The target is YbiA, an N-glycosidase from Pseudomonadota. The site is largely helical, with a stretch of nonpolar side chains next to a more polar region lined by charged and aromatic residues.

Target sequence: MQQIEFYRANEKPYGVFSNLYKRPITFEGVEYPTSEHAYQAGKPRKDSVRAWLMAAPSPSLLAMAAHGLYVWDVHPDWSKTKFDRMKRVLQAKFTQHPDLQEILLSTGEARLVEVATVDNAVNRLWGEVKGVGKNMLGTLLMEVRSEIRASLVSSGTAKKKAPRRRSDTKRLAA

Starting design, a 64-residue minibinder: DDDDDDEIKEKIKLWIKYAEKFLKKEKEKGEDKDTIKYIEKFLEMLKNNPKEIIYELDDYNFKD

The binder's three helices lie against target Trp52, Pro57, Leu61 and Met64, while its C-terminal tail reaches target Tyr39, His67, Glu114 and Trp126. All structures and binding outcomes here are computer predictions, not measurements. Each round applies swaps to the best binder so far, called the parent.

## Round 1

W15I/T35H/D58A underperforms the parent in silico by a wide margin. In the parent, binder Trp15 hydrogen-bonds to the backbone of target Trp52 and spreads over a nonpolar patch including target Pro57 and Leu61. Binder Thr35 and Asp58 hydrogen-bond to target Asp73 and Ser60, respectively. The variant cannot be placed reliably; shrinking the broad indole ring is a plausible cause, though not an isolated one.

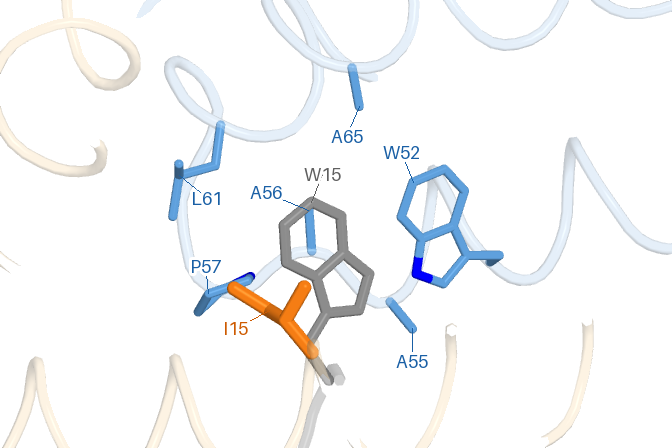
W15I overlaid on the parent's pose, with the old side chain gray, the new one orange and target residues, including Trp52, Pro57 and Leu61, blue. The close-ups each come from a single predicted structure, whose polar contacts are dashed; the description keeps to bonds found in a majority of the models.

## Round 2

K11M/A19M/K63F is a far poorer predicted binder. The two methionines keep their predecessors' contacts with target Pro57 and Trp52. Binder Lys63 forms a salt bridge with target Glu114 and backbone hydrogen bonds with target Tyr39 and Trp126, whereas Phe63 only rests on target Met64. A rigid, nonpolar ring may be a bad match for the lysine's partly polar niche.

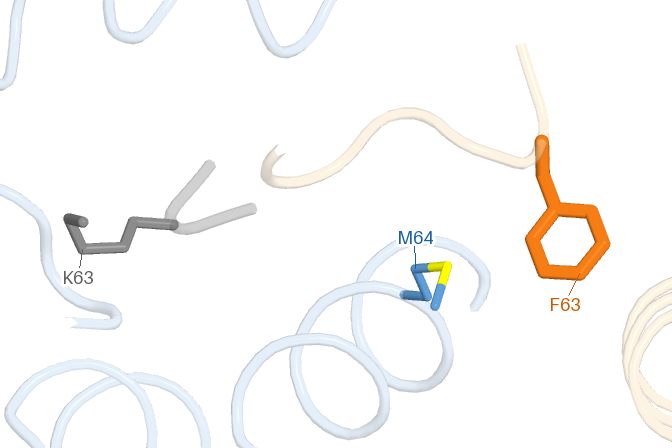
K63F near target Met64, with the parent overlaid on the new pose.

## Round 3

With W15N/L57M, the design greatly underperforms in silico. No dependable pose emerges to show whether binder Met57 preserves the leucine's packing against target Ser60, Leu61 and Met64. The more drastic swap is the likelier cause, since a small, polar asparagine could hardly cover the surface beneath binder Trp15.

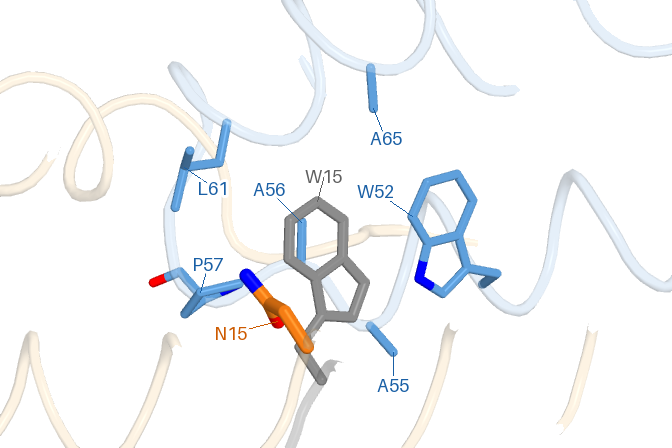
W15N overlaid on the parent's pose, beside target Trp52, Pro57 and Leu61.

## Round 4

D34H/T35L outperforms the parent in silico, and both swaps are carried forward. Binder Leu35 gives up the threonine's hydrogen bond to target Asp73 but still lies against it and now reaches target Val49. Binder His34 only grazes target Tyr70 and Trp72, where the aspartate had packed. The gain may reflect added nonpolar contact, less negative charge near target Asp73, or both.

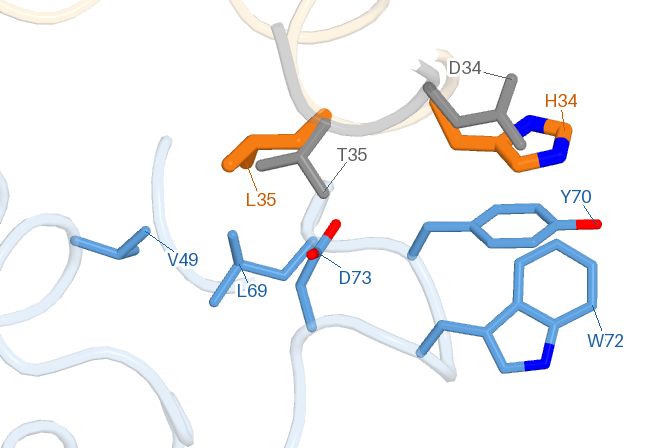
T35L and D34H with target Val49, Tyr70, Trp72 and Asp73.

## Round 5

E26T/F62V performs about as well as the parent in silico and is not kept. Binder Thr26 loses the glutamate's salt bridge to target Lys46. Binder Val62 loses the phenylalanine's backbone hydrogen bond to target Gln40 and its packing against target Ala63, Met64 and His67. Neither finds a lasting partner, and the contacts do not explain why this costs so little.

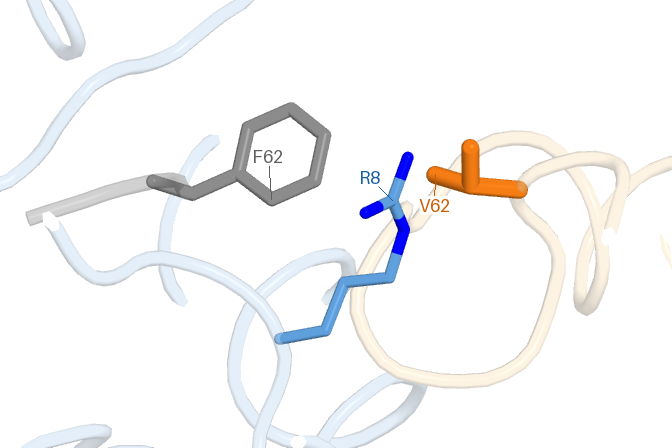
F62V near target Arg8, with the parent overlaid on the new pose.

## Round 6

I12Y/K63M yields a poorer predicted binder. Binder Tyr12 keeps the isoleucine's contact with target Leu61 and adds target Pro57. Binder Met63 preserves the lysine's packing and backbone hydrogen bonds but cannot form its salt bridge with target Glu114. Either a nonpolar tip near that carboxylate or extra bulk at binder position 12 could be responsible.

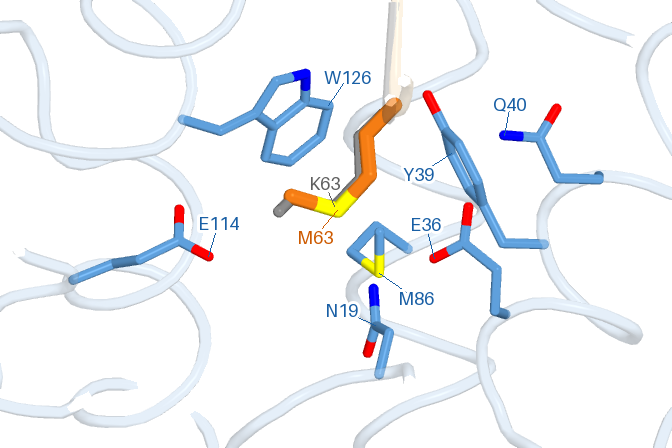
K63M among target Tyr39, Met86, Glu114 and Trp126.

## Round 7

Y38F/D59E/K63Q leaves predicted binding about level, so the parent stays. Without the hydroxyl, binder Phe38 loses a hydrogen bond to the backbone of target Ala65 but packs there instead. Binder Glu59 maintains the salt bridge to target Arg8. Binder Gln63 trades the lysine's contacts for a hydrogen bond to target Asn120, suggesting that another polar interaction can stand in for the lysine's salt bridge.

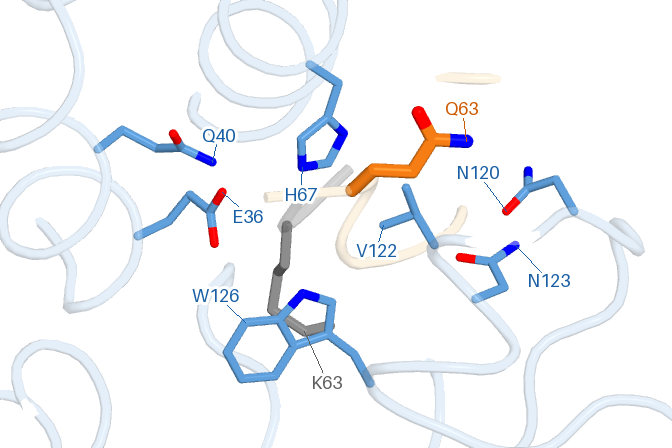
K63Q with target Gln40, Asn120 and Trp126.

## Round 8

K11D/A19T/N49M is a better predicted binder and becomes the parent. Binder Thr19 adds a hydrogen bond to target Trp52 while retaining the alanine's packing. Binder Met49 reaches target Leu61 and Met64, where the asparagine had no stable contact, and binder Asp11 touches target Pro57 as the lysine did. The new hydrogen bond and wider nonpolar coverage may both help, but their shares cannot be separated.

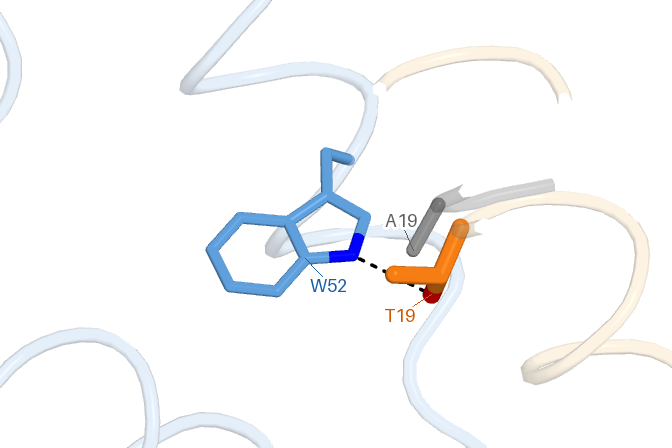
A19T beside target Trp52.

## Round 9

In silico, I12W/T19I/F62L underperforms heavily. Binder Ile19 still meets target Trp52 but lacks the hydroxyl to hydrogen-bond with it, and binder Trp12 adds bulk with no partner beyond target Leu61. Of the phenylalanine's contacts, binder Leu62 retains only target Met64, and neighbouring binder Lys63 loses its backbone hydrogen bond to target Tyr39. Changes in both the first helix and the tail may contribute.

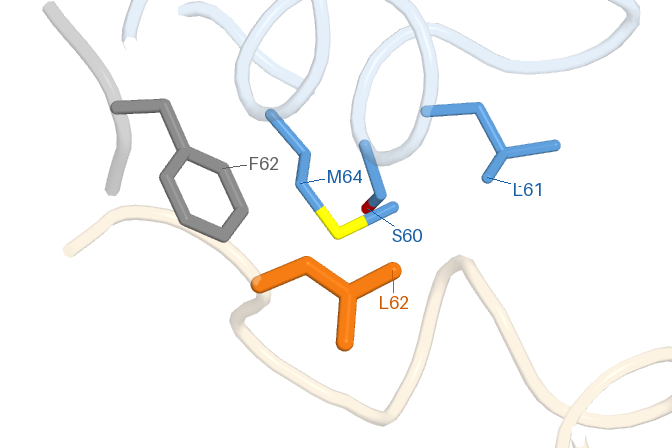
F62L near target Ser60, Leu61 and Met64, with the parent overlaid on the new pose.

## Round 10

W15F/M45L roughly matches the parent in silico and is set aside. Binder Phe15 loses the tryptophan's hydrogen bond and its contact with target Ala55, yet covers the rest of the patch. Binder Leu45 takes over the methionine's contact with target Met64. Aromatic coverage at binder position 15 appears to matter more than the indole's hydrogen bond.

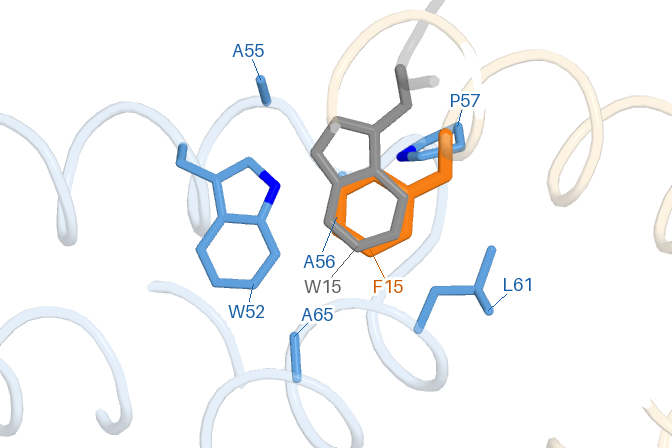
W15F against target Trp52, Pro57, Leu61 and Ala65.

## Round 11

F22D/F62D makes a much poorer predicted binder. Binder Phe22 covers target Ser48, Val49 and Trp52, whereas Asp22 merely brushes the tryptophan. Binder Asp62 abandons the phenylalanine's partners for a glancing contact with target Asn123. Carboxylates are costly to strip of water, which probably makes them unsuitable for one or both of these largely nonpolar surfaces.

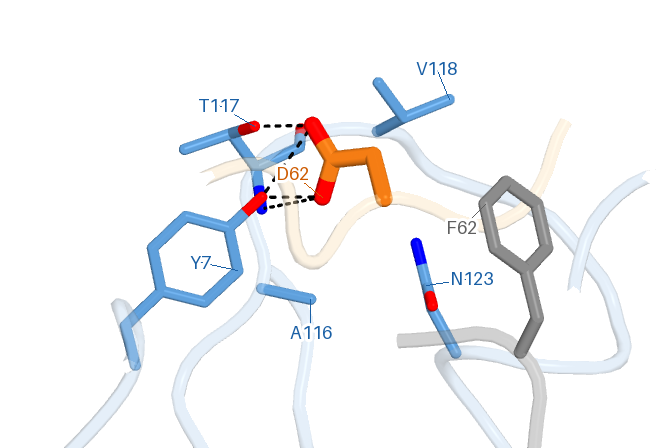
F62D near target Tyr7, Val118 and Asn123, with the parent overlaid on the new pose.

## Round 12

Predicted binding is essentially unchanged by W15F/K29R, and the parent stands. Binder Phe15 again covers most of the tryptophan's patch without its hydrogen bond. Binder Arg29 just reaches target Ser48, where the lysine had no persistent partner, consistent with a conservative swap at the rim.

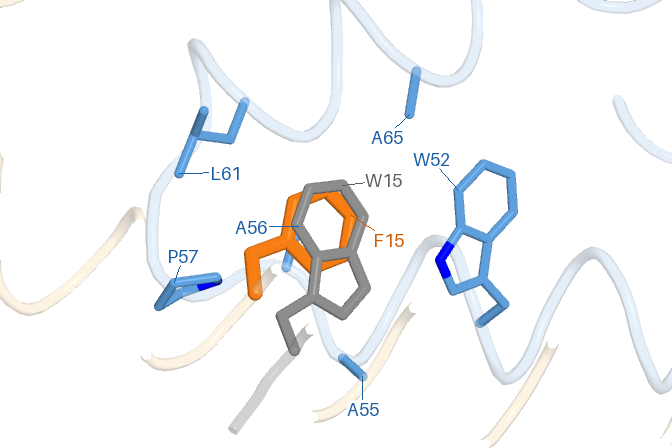
W15F with target Trp52, Ala56, Pro57 and Leu61.

## Round 13

D11Y/F22L is a comparable predicted binder and is not adopted. Binder Tyr11 contacts target Pro57, as lysine, methionine and aspartate do, so this contact seems indifferent to chemistry. Binder Leu22 lets go of target Ser48 and Val49 but holds target Trp52, perhaps the more important part of the phenylalanine's role.

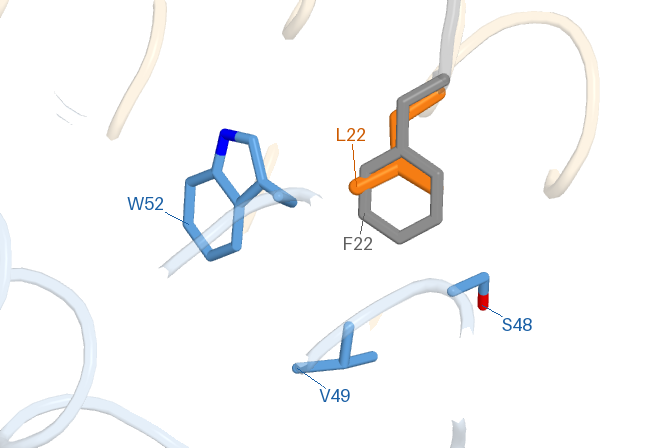
F22L beside target Ser48, Val49 and Trp52.

## Round 14

W15I/L35D/D58Y sharply underperforms the parent in silico. The variant has no trustworthy pose, so its contacts are unknown. The swaps remove the binder's Trp15 ring, put an acid where binder Leu35 meets target Val49 and Asp73, and replace the aspartate that hydrogen-bonds to target Ser60. Lost packing and charge repulsion are both reasonable suspects.

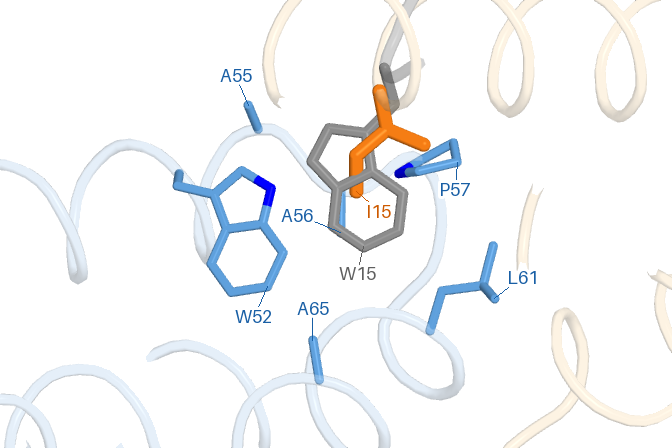
W15I overlaid on the parent's pose, near target Trp52, Pro57 and Leu61.

## Round 15

L14Q/E52Q is on a par with the parent in silico and does not replace it. Neither binder position engages the target consistently, before or after the swaps, which probably explains the indifference.

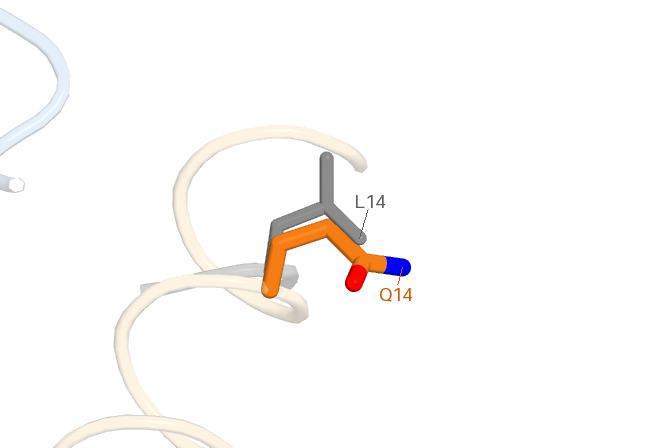
L14Q, with no target residue near enough to be drawn.

## Round 16

With I39V/D64E, predicted binding holds about steady, and the parent is retained. Binder Val39 keeps the isoleucine's contact with target Trp52. Binder Glu64 loses the aspartate's hydrogen bonds to target His67 and Trp78 and only skims target His67, Asn120 and Val122. New interactions elsewhere, including a salt bridge from binder Asp58 to target Lys22, may compensate.

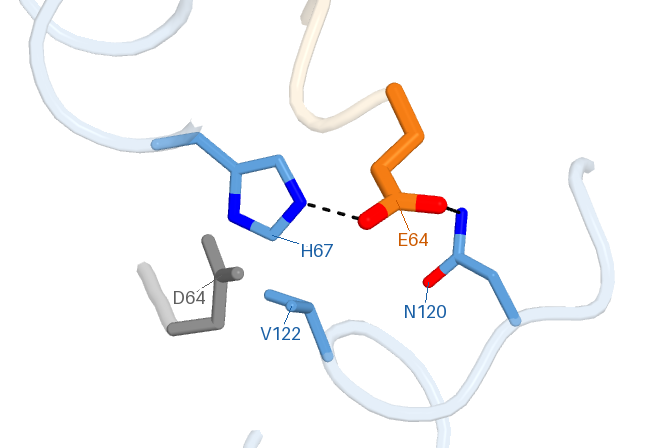
D64E near target His67, Asn120 and Val122, with the parent overlaid on the new pose.

## Round 17

L35Y/D64I is a poorer predicted binder than the parent. Binder Tyr35 keeps the leucine's partners, adding target Lys46 and a backbone hydrogen bond to target Asp73, but binder Asp32 loses its salt bridge to that lysine. Binder Ile64 leaves the aspartate's partners and scarcely reaches target Gly68. A nonpolar terminus may be unfavorable, or the larger tyrosine may disturb its neighbours.

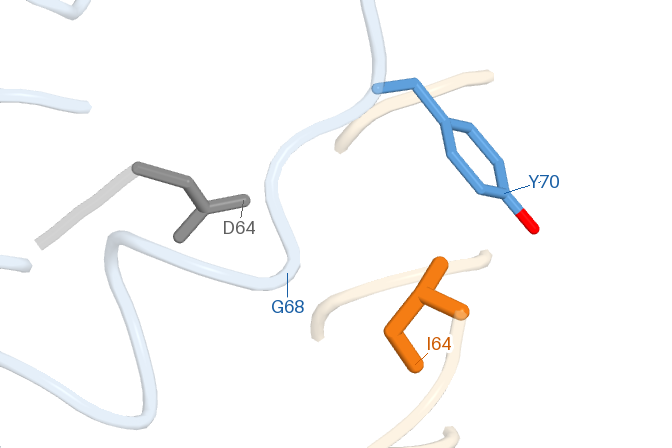
D64I near target Gly68 and Tyr70, with the parent overlaid on the new pose.

## Round 18

Y18I/F62A about equals the parent in silico and is not carried forward. Binder Ile18 keeps target Ala55 but loses target Trp52. Binder Ala62 retains the backbone hydrogen bond to target Gln40 and the contact with target His67. Meanwhile, binder Tyr60 picks up target Ala63 and Met64, possibly filling in for the missing ring.

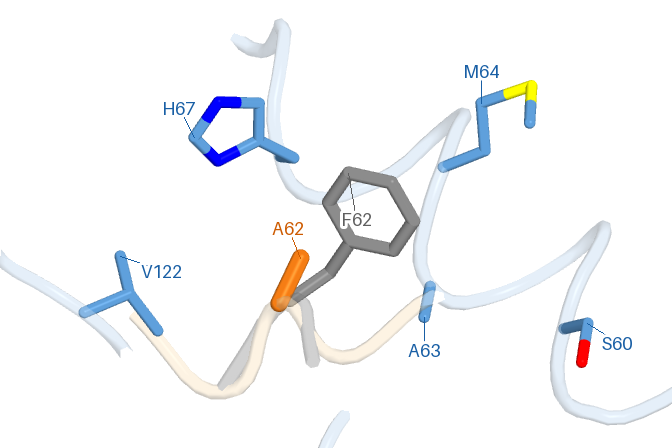
F62A with target Ala63, Met64 and His67.

## Round 19

W15F/K33L/F62A is neither a better nor a poorer predicted binder, so the parent remains. Binder Phe15 covers most of the tryptophan's patch, and binder position 33 stays clear of the target. Binder Ala62 loses target Met64 but keeps target Gln40, Ala63 and His67, further evidence that a large side chain is optional there.

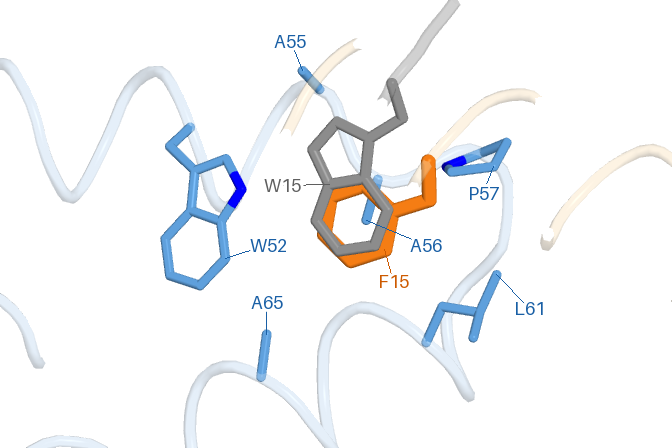
W15F beside target Trp52, Pro57, Leu61 and Ala65.

## The final design and its lessons

The best design is the one from round 8, carrying K11D/A19T/D34H/T35L/N49M. It is a far better predicted binder than the start, and its interface is modelled with confidence.

Final sequence: DDDDDDEIKEDIKLWIKYTEKFLKKEKEKGEDKHLIKYIEKFLEMLKNMPKEIIYELDDYNFKD

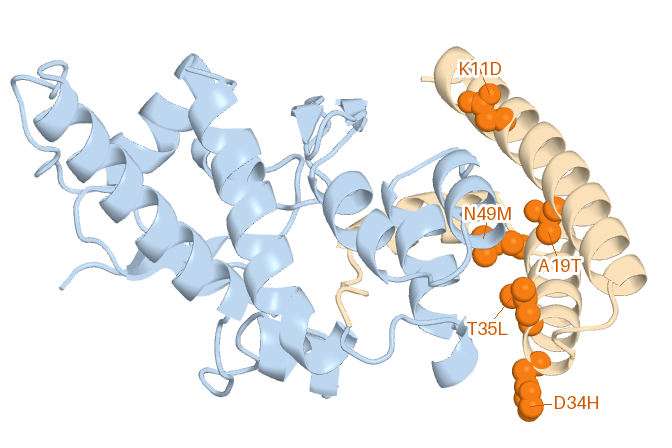
The final complex, with the target pale blue, the binder pale orange and the side chains that differ from the start as orange spheres.

The predictions favor broad nonpolar coverage of target Trp52, Pro57, Leu61 and Met64, although every preference is inferred from swaps made in combination. The best-supported need is an aromatic ring, tryptophan or phenylalanine, at binder position 15. Around it, the favored binder has phenylalanine or leucine at 22, a small hydrogen-bonding threonine at 19, leucine at 35 beside histidine at 34, and methionine at 49. Binder Tyr38, Phe42 and Leu57 complete this face but are little tested or untested. In the binder's tail, the predictions favor polar residues, lysine or glutamine at 63 and an acid at 64, while position 62 tolerates alanine or valine.

The binder changes to avoid are those seen only in poorer predicted binders, chiefly isoleucine or asparagine at 15, aspartate at 22, 35 or 62, and nonpolar residues at 63 or 64. Large aromatics at 12, bulkier nonpolar residues at 19, rings at 35 and leucine at 62 also warrant caution.